The target was Group-specific protein from Bacillus.

Target sequence: MKVLEKKIKKMMMDLKYLMNHGEVDMDIADVRYQKMLFVALEATGKDYTLHLHEQDKSFLSVSLV

Starting antibody Fv, numbered sequentially along each chain: VH: QVQLVQSGAEVKKPGSSVKVSCKASGGTFSDFDPSWVRQAPGQGLEWMGWILSEEGVTNYAQKFQGRVIITADESSNTAYMELNSLKSEDTAVYYCAKEGSTITSSGYPEWRTAFDIWGQGTMVTVSS VL: DIVLTQTPLSLPVSLGDQASISCRSSQSLLNSNGITYLHWYLQKPGQSPKLLIYKVSNRFSGVPDRFSGSGSGTDFTLKISRVEAEDLGVYFCSQSFTPLKTTFGAGTKLELK

Predicted complex (target, then binder):
């Protein structure tokens, strides 16, 4: 329960950051987290693109179009 | 040595529902997040959806949205696929399948999306 | 959704032949991380599909080296250098460009002449 609550809270923070700044970075290795975020992001209906982070290839960058 | 064992074959009438189980055994399963894939007789493979078992998050192919419910019981390493309002076109073998983790990554983690382990399949026959 | 088109749908062969199966994607499968998420499965009669090749050209564990995958962008090929009886069955390509969805090609049946 606490672990899942922390994951959801982190996802909500990342979504809020993405909406406010147009971009957010996430761990490229955390496929389960990516699936959670992308399901939520698809529900918003907003267009987005994905990039490997230019400076640190351990991160995946999500940008709103 | 992970294995996916599915429930047995079912014969159903149109308008009813079916619930197929898929149990993972033989390994450590903090990550049992299967997809469900079906195959009508003589036809190709059709992805239905996946579940993140711990989180309960699902994603379904649009074709099945509203009729399919994928659930999981993390404590028993078992996932379930329920298909409602069955029609004769739903006659198929239903597979659960698991994505491999970083199969040959050189230590660089990446999302795994190839199904490296499949259940034995469950035949569901829908007839009057 | 990303559509995968396989050709041919049926491929009659004699044992020992080379075989070549094509998979074409409706859009590029090259992800911005430099990885192309195109996979191949073999389904023998009466069996579940089995992973053969992942990420275009990587043979899965236990897969003989007579199988090879190649291609880029939208066009991909599976080759079998010398067909053996155990290679007969239906070959499917699959894409997983995003972690949200998977789609499959219609399949290519490799069968004896």
């Amino acid at each position: 329960m606490k672990v899942l609550e922390k994951k959801i809270k982190k996802m909500m923070m990342d979504l809020k950051y993405l909406m406010n700044h147009g971009e957010v970075d996430m761990d490229i290795a955390d496929v389960r987290y990516q699936k959670m975020l992308f399901v939520a992001l698809e529900a918003t209906g907003k267009d987005y693109t994905l990039h490997l982070h230019e400076q640190d290839k351990s991160f995946l960058s999500v940008s709103l179009v | 040595q992970v294995q996916l064992v599915q429930s047995g074959a079912e014969v159903k009438k149109p308008g009813s529902s079916v619930k197929v189980s898929c149990k993972a055994s033989g390994g450590t399963f903090s990550d049992f997040d299967p997809s469900w894939v079906r195959q009508a007789p003589g036809q190709g493979l059709e992805w239905m959806g996946w579940i993140l078992s711990e989180e309960g998050v699902t994603n379904y192919a649009q074709k099945f949205q509203g009729r399919v419910i994928i659930t999981a019981d993390e404590s028993s390493n078992t996932a379930y696929m329920e298909l409602n309002s069955l029609k004769s076109e739903d006659t198929a073998v239903y597979y659960c399948a698991k994505e491999g983790s970083t199969i040959t990554s050189s230590g660089y983690p990446e999302w795994r999306t190839a199904f490296d382990i499949w259940g034995q399949g469950t035949m569901v026959t829908v007839s009057s | 959704d990303i559509v995968l088109t396989q050709t041919p749908l049926s491929l009659p062969v004699s044992l020992g032949d080379q075989a070549s199966i094509s998979c074409r994607s409706s859009q590029s499968l090259l992800n911005s991380n430099g990885i192309t998420y195109l996979h191949w499965y073999l389904q023998k009669p009466g069996q579940s599909p089995k992973l053969l090749i992942y990420k275009v050209s990587n043979r899965f564990s236990g897969v003989p080296d007579r199988f090879s995958g190649s291609g880029s962008g939208t066009d991909f090929t599976l080759k079998i250098s010398r067909v053996e009886a155990e290679d007969l069955g239906v070959y499917f390509c699959s894409q997983s460009f995003t972690p949200l969805k998977t789609t499959f090609g219609a399949g290519t049946k490799l069968e004896l002449k």

All structures and outcomes described here were computed, and none was measured in an experiment.

The first mutant combined VH T113Y in CDR-H3 with VL P99I in CDR-L3. VH T113 had no stable contact with the target, while VL P99 rested on the target's helical residues K35 and F38. The modelled interaction got much stronger, and this mutant became the current lead. VH Y113 reached target V31, and VL I99 added Q34 to the proline's contacts. Nearby, the VH S30 backbone formed a hydrogen bond to target R32, while VH Y108 and P109 lost their contacts with target K57 and A29. The larger side chains probably covered the helix more fully, though neither could be credited alone.

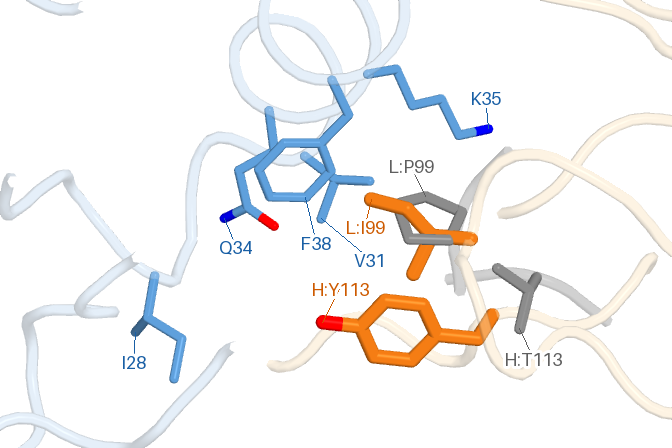
VL P99I and VH T113Y near target V31, Q34, K35 and F38, with old side chains in gray, new ones in orange and target residues in blue. Dashes in these pictures mark polar contacts in a single prediction; the text follows the consensus of the predictions, so the two can differ.

VL N33D and VL I99L were tested together. VL N33, in CDR-L1, had lain against target strand residues L50 and H51 and made a backbone hydrogen bond with L50. VL I99 had touched target Q34, K35 and F38. The result was a predicted loss, so the lead was kept. VL D33 only grazed the strands, and VL L99 left the helix for target L50. A carboxylate may have been a poor fit beside this leucine-rich surface, or leucine's different branching may have unsettled CDR-L3.

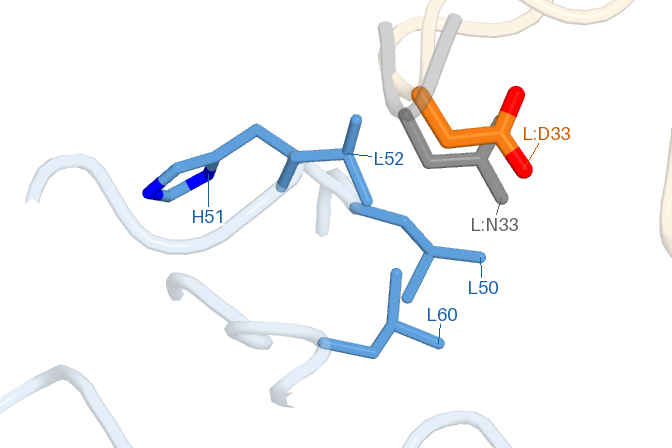
VL N33D beside target L50, H51, L52 and L60.

The next mutant carried VH W111Y and VL S32Y. The VH tryptophan had sat on target V31, and the VL serine had made a hydrogen bond to the backbone of target L50. This brought a predicted gain, and both substitutions entered the current lead. VH Y111 kept the V31 contact, while VL Y32 spread across target L50, H51, L52 and L60. Exchanging a small polar group for a ring on this largely hydrophobic patch was the likelier source of the gain, although the VH substitution may have contributed.

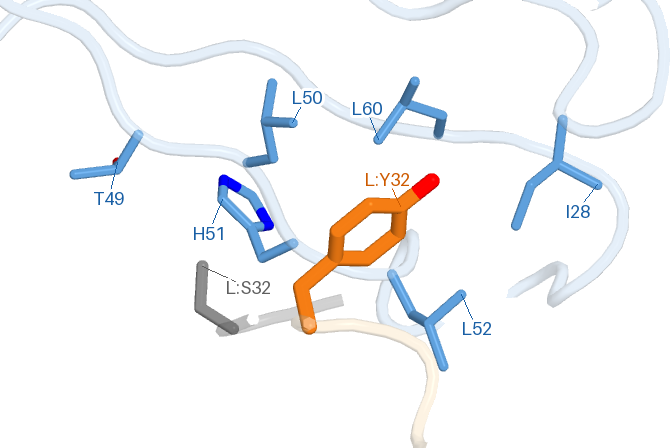
VL S32Y with target I28, L50, H51, L52 and L60.

VL Y32S was then paired with VL I99L. In the current lead, VL Y32 covered the strand patch of target L50, H51, L52 and L60, and VL I99 touched target K35 and F38. The modelled interaction got weaker, and neither substitution was kept. The serine recovered its hydrogen bond to the L50 backbone but gave up the ring's packing, and the leucine held only F38. Reduced nonpolar coverage at either site could have accounted for the loss.

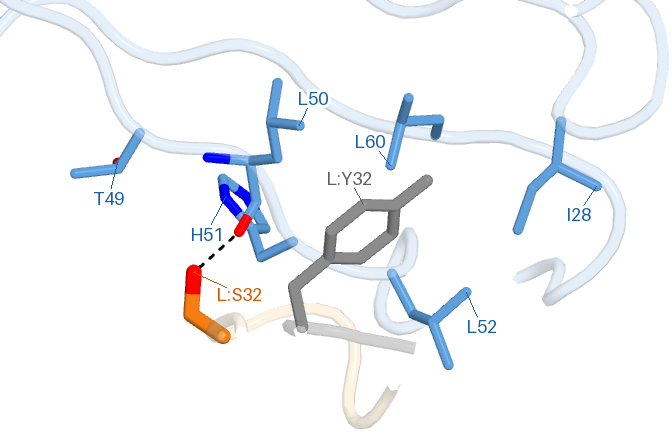
VL Y32S with target I28, L50, H51, L52 and L60.

VH T102Y altered a CDR-H3 residue that had no consistent contact with the target. The modelled interaction was essentially unchanged, and the lead stayed as it was. The tyrosine found no lasting partner either, presumably because this part of the loop lay too far from the target.

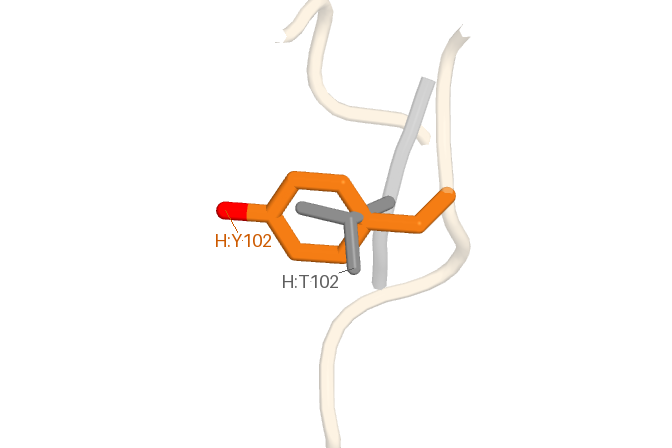
VH T102Y, with no target residue close enough to be drawn.

Another mutant joined VH E55R in CDR-H2 to VL Y32G. VH E55 had formed salt bridges with target K7 and R32 and had packed against L4, K7 and M36, while VL Y32 covered the strand patch. A large predicted loss followed, and the mutant was dropped. VH R55 still touched target L4 and M36, but the salt bridges were gone and its positive charge sat close to K7. VL G32 hardly reached the strands. Charge repulsion and lost packing were both plausible causes, and their shares could not be separated.

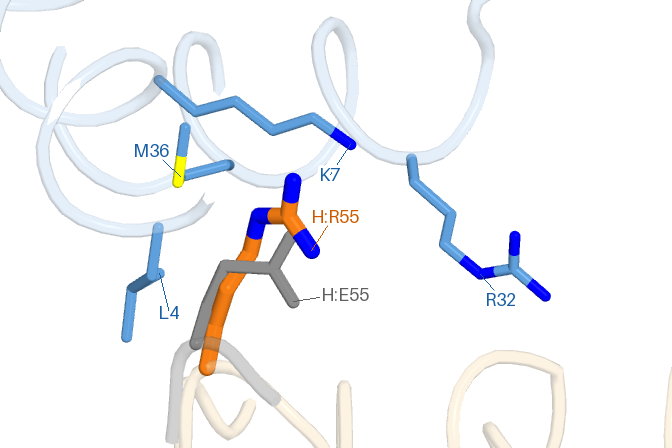
VH E55R among target L4, K7, R32 and M36.

VH L52F and VL Y32F each introduced a phenylalanine. VH L52, in CDR-H2, had rested on target K35 and M36, and VL Y32 on target L50, H51, L52 and L60. The modelled interaction got far weaker, leaving the lead in place. The complex could not be positioned reliably, so there were no new contacts to interpret. A ring at VH 52 may have been too bulky to fit against the helix, though a role for the tyrosine's missing hydroxyl was not excluded.

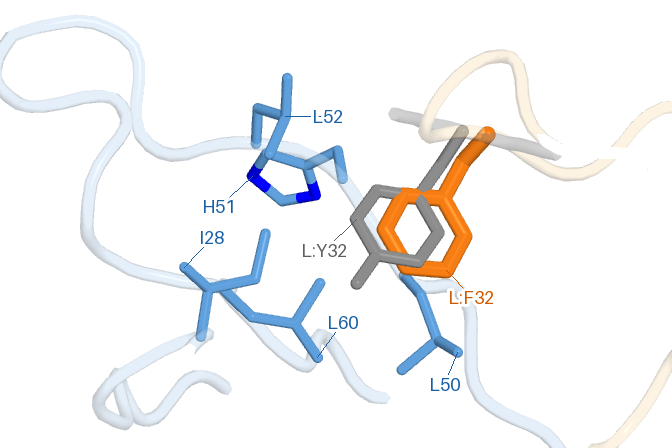
VL Y32F with target I28, L50, H51, L52 and L60.

VH D33L, made alone, replaced the CDR-H1 aspartate that formed a salt bridge with target R32. It produced a predicted loss and was not carried forward. The leucine packed against target R32 and K35, and VL I99 gained a backbone hydrogen bond to K35. These contacts apparently did not repay the loss of the ion pair, which suggested that this basic stretch of helix favored an acidic partner over a hydrophobic one.

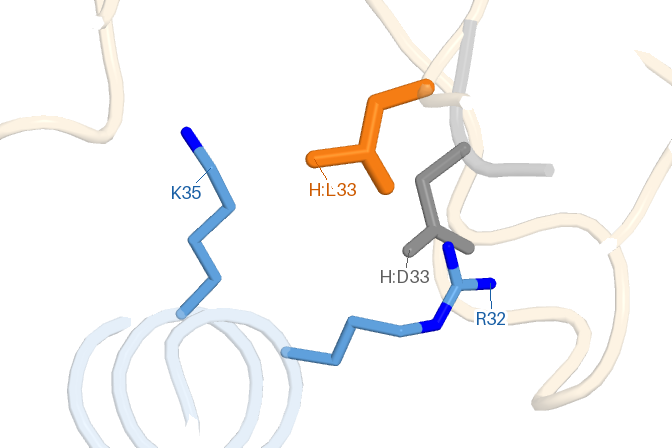
VH D33L next to target R32 and K35.

VH L52I came with VL Y32W, again changing the leucine on target K35 and M36 and the tyrosine on the strand patch. The predicted loss was large, and the current lead was retained. VH I52 touched target R32 and K35 but no longer M36. VL W32, despite its size, kept target L50 and L60 and missed H51 and L52. Both replacements were hydrophobic, so shape seemed to matter at one or both sites.

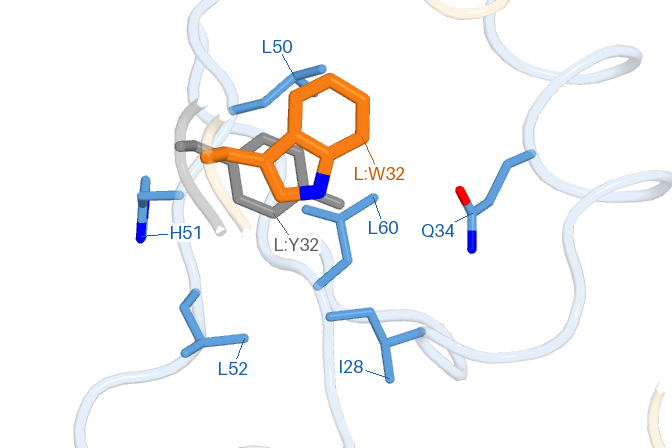
VL Y32W with target I28, Q34, L50, H51, L52 and L60.

The single substitution VH N59I changed a CDR-H2 residue that lay against target V39. The modelled interaction got much weaker, and the asparagine was kept. The isoleucine made no lasting contact with the target, while VL L100 picked up target V39 and E42. These small shifts did not explain so large a loss. The asparagine may have helped to hold the neighboring loops in position, a job that a branched, nonpolar side chain could not do.

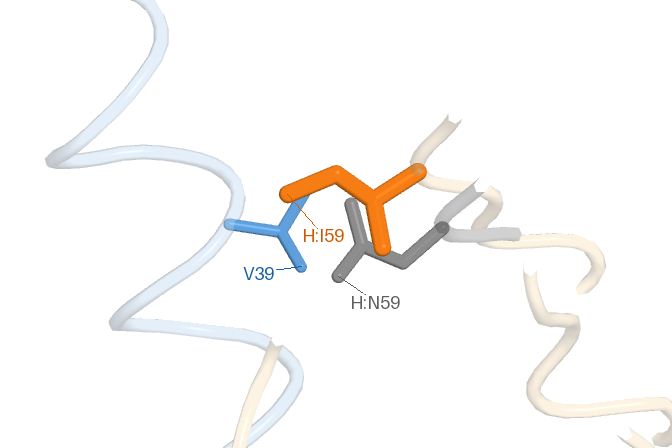
VH N59I beside target V39.

VH L52Y was combined with VL L100V. The VH leucine had contacted target K35 and M36, and the VL leucine, in CDR-L3, had contacted K35 and F38. The pair gave a large predicted loss and was set aside. No dependable arrangement of the complex emerged. Crowding by the ring at VH 52 was one possible reason, and the shorter reach of valine toward the helix was another.

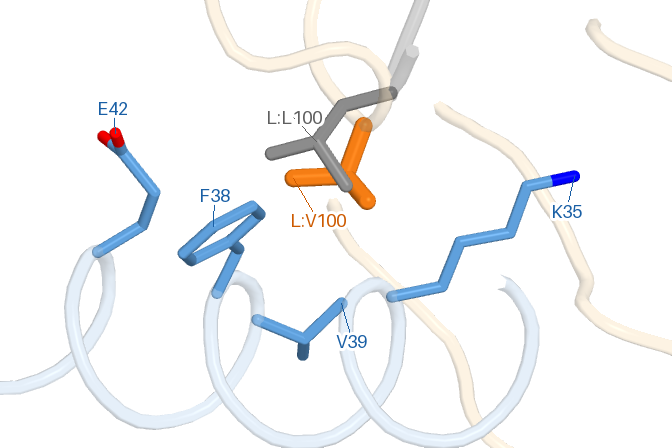
VL L100V with target K35, F38, V39 and E42.

In the VH R112Y mutant, the replaced CDR-H3 arginine had had no regular partner on the target. There was neither a clear predicted gain nor a loss, so the lead did not change. The tyrosine also stayed out of steady contact, and the only addition was VL L100 touching target E42. As at VH 102, a ring with nothing to rest on seemed to add little.

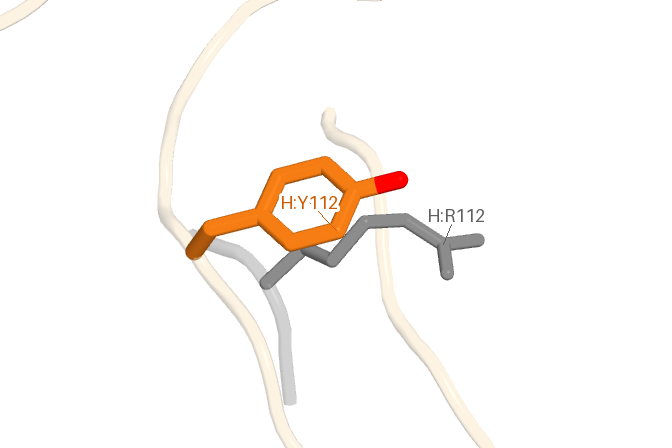
VH R112Y, with no target residue near enough to be shown.

VH A114G removed a methyl group from another CDR-H3 residue without stable target contact. The modelled interaction got stronger, and this mutant became the current lead. The glycine made no steady contact itself, but the interface around it shifted. VH L52 gained target R32, and VL I99 gained V31 and Q34. Meanwhile VH E99 lost its salt bridge with target K35, VH Y113 left V31, and VH E55 stopped packing on K7. The effect was probably indirect, with the extra room or backbone freedom letting the loops settle differently on the helix.

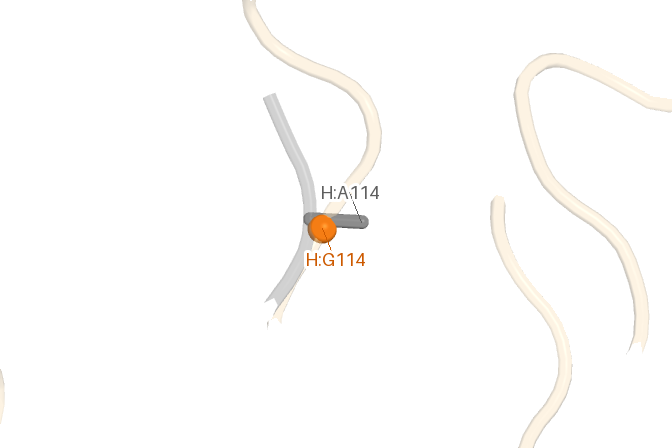
VH A114G, with no target residue within drawing range.

VH Y111F and VL N33S were introduced together. VH Y111 had rested on target V31, and VL N33 now lay against target L52. The outcome was a predicted loss, and both were discarded. The phenylalanine still touched V31, but the serine had no consistent contact, and its neighbor VL Y32 also lost target L52. This pointed to a looser hold on the strands, although removing the hydroxyl at VH 111 could also have mattered.

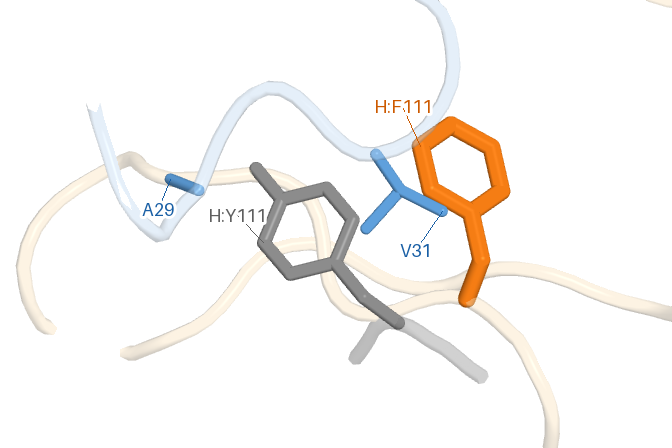
VH Y111F near target A29 and V31.

VH D33R and VL Y32V replaced the aspartate paired with target R32 and the tyrosine lying across the strands. The modelled interaction got far weaker, and the lead stood. The placement of the Fv on the target was too uncertain to assign contacts. An arginine facing target R32 would be expected to repel it, in keeping with the earlier cost of removing this acid, and valine probably offered too little surface for the strand patch.

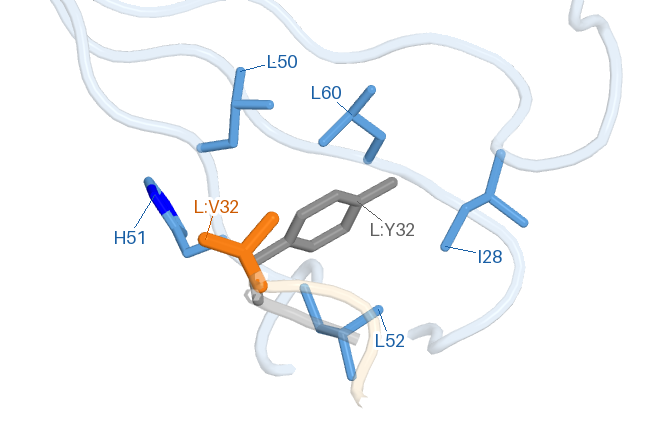
VL Y32V, laid onto the earlier design's pose, with target I28, L50, H51, L52 and L60.

VH T58M was tested with VL I99H. VH T58, in CDR-H2, had only brushed target V39, whereas VL I99 had packed against target V31, Q34 and K35. This was a large predicted loss, and neither was adopted. The methionine remained just as marginal to V39, and the histidine kept only K35. VL L100 also lost target K35, and VL N33 lost target L52. The flatter, more polar histidine likely fitted the helix less well than isoleucine, but the methionine was not tested separately.

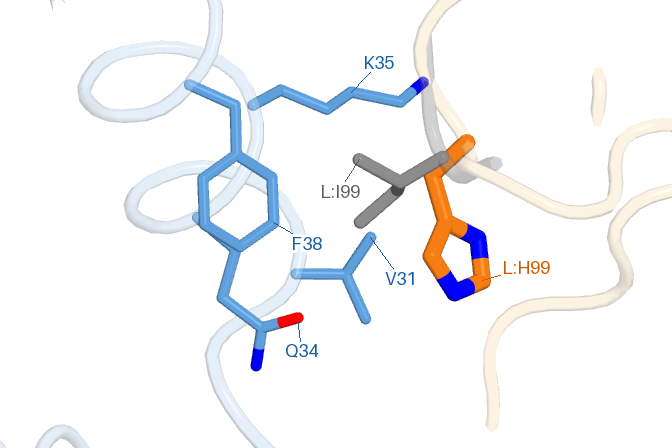
VL I99H with target V31, Q34, K35 and F38.

A further mutant paired VH D33S with VH L52F. VH D33 had made the salt bridge with target R32, and VH L52 had packed against R32, K35 and M36. The modelled interaction got much weaker, so the current lead was kept. No trustworthy structure of the complex was obtained. Serine could not supply the charge, and the ring may have crowded the same stretch of helix, as suspected for the other aromatic residues at VH 52.

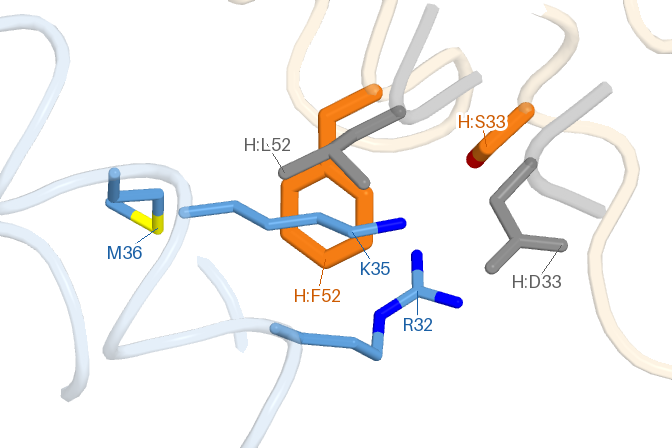
VH L52F and VH D33S beside target R32, K35 and M36.

The best design overall was the VH A114G mutant, which also carried VH W111Y, VH T113Y, VL S32Y and VL P99I. It showed a large predicted gain over the starting Fv, and its interface was modelled with confidence.

Final sequence: VH: QVQLVQSGAEVKKPGSSVKVSCKASGGTFSDFDPSWVRQAPGQGLEWMGWILSEEGVTNYAQKFQGRVIITADESSNTAYMELNSLKSEDTAVYYCAKEGSTITSSGYPEYRYGFDIWGQGTMVTVSS VL: DIVLTQTPLSLPVSLGDQASISCRSSQSLLNYNGITYLHWYLQKPGQSPKLLIYKVSNRFSGVPDRFSGSGSGTDFTLKISRVEAEDLGVYFCSQSFTILKTTFGAGTKLELK

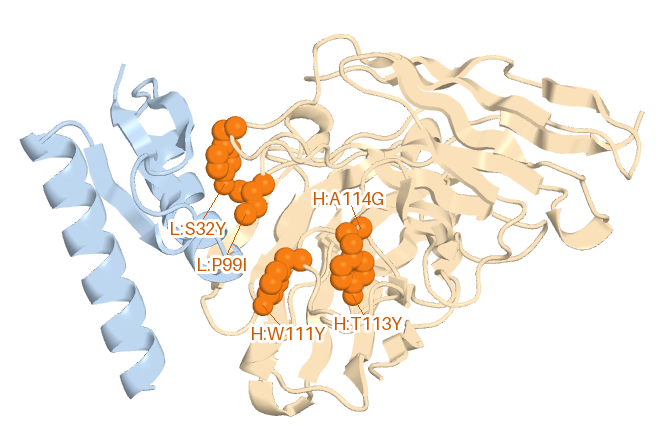
The whole final complex, with the target in pale blue, the binder in pale orange and the side chains that differ from the start as orange spheres.

Against this target, the predictions favored acidic side chains facing its basic helical residues: VH D33 for target R32, and VH E55 for K7 and R32. They also favored close nonpolar packing along the helix from target V31 to E42, supplied by VH W50, L52, V57 and Y111 and by VL I99 and L100. Asparagine at VH 59, beside target V39, was strongly preferred to isoleucine. On the strand patch of target L50, H51, L52 and L60, the best arrangement found was tyrosine at VL 32 with asparagine at VL 33. Glycine at VH 114 appeared to help from outside the interface.

The predictions argued against removing or reversing the acidic charges. Every mutant that replaced VH L52, or moved away from VL Y32 or VL I99, was also a predicted loss. Those substitutions always came in pairs, so the individual preferences were less certain, but extra bulk or similar hydrophobicity was no guarantee of a fit. Aromatic residues added at VH 102 or 112, where they found no steady contact, brought no predicted gain.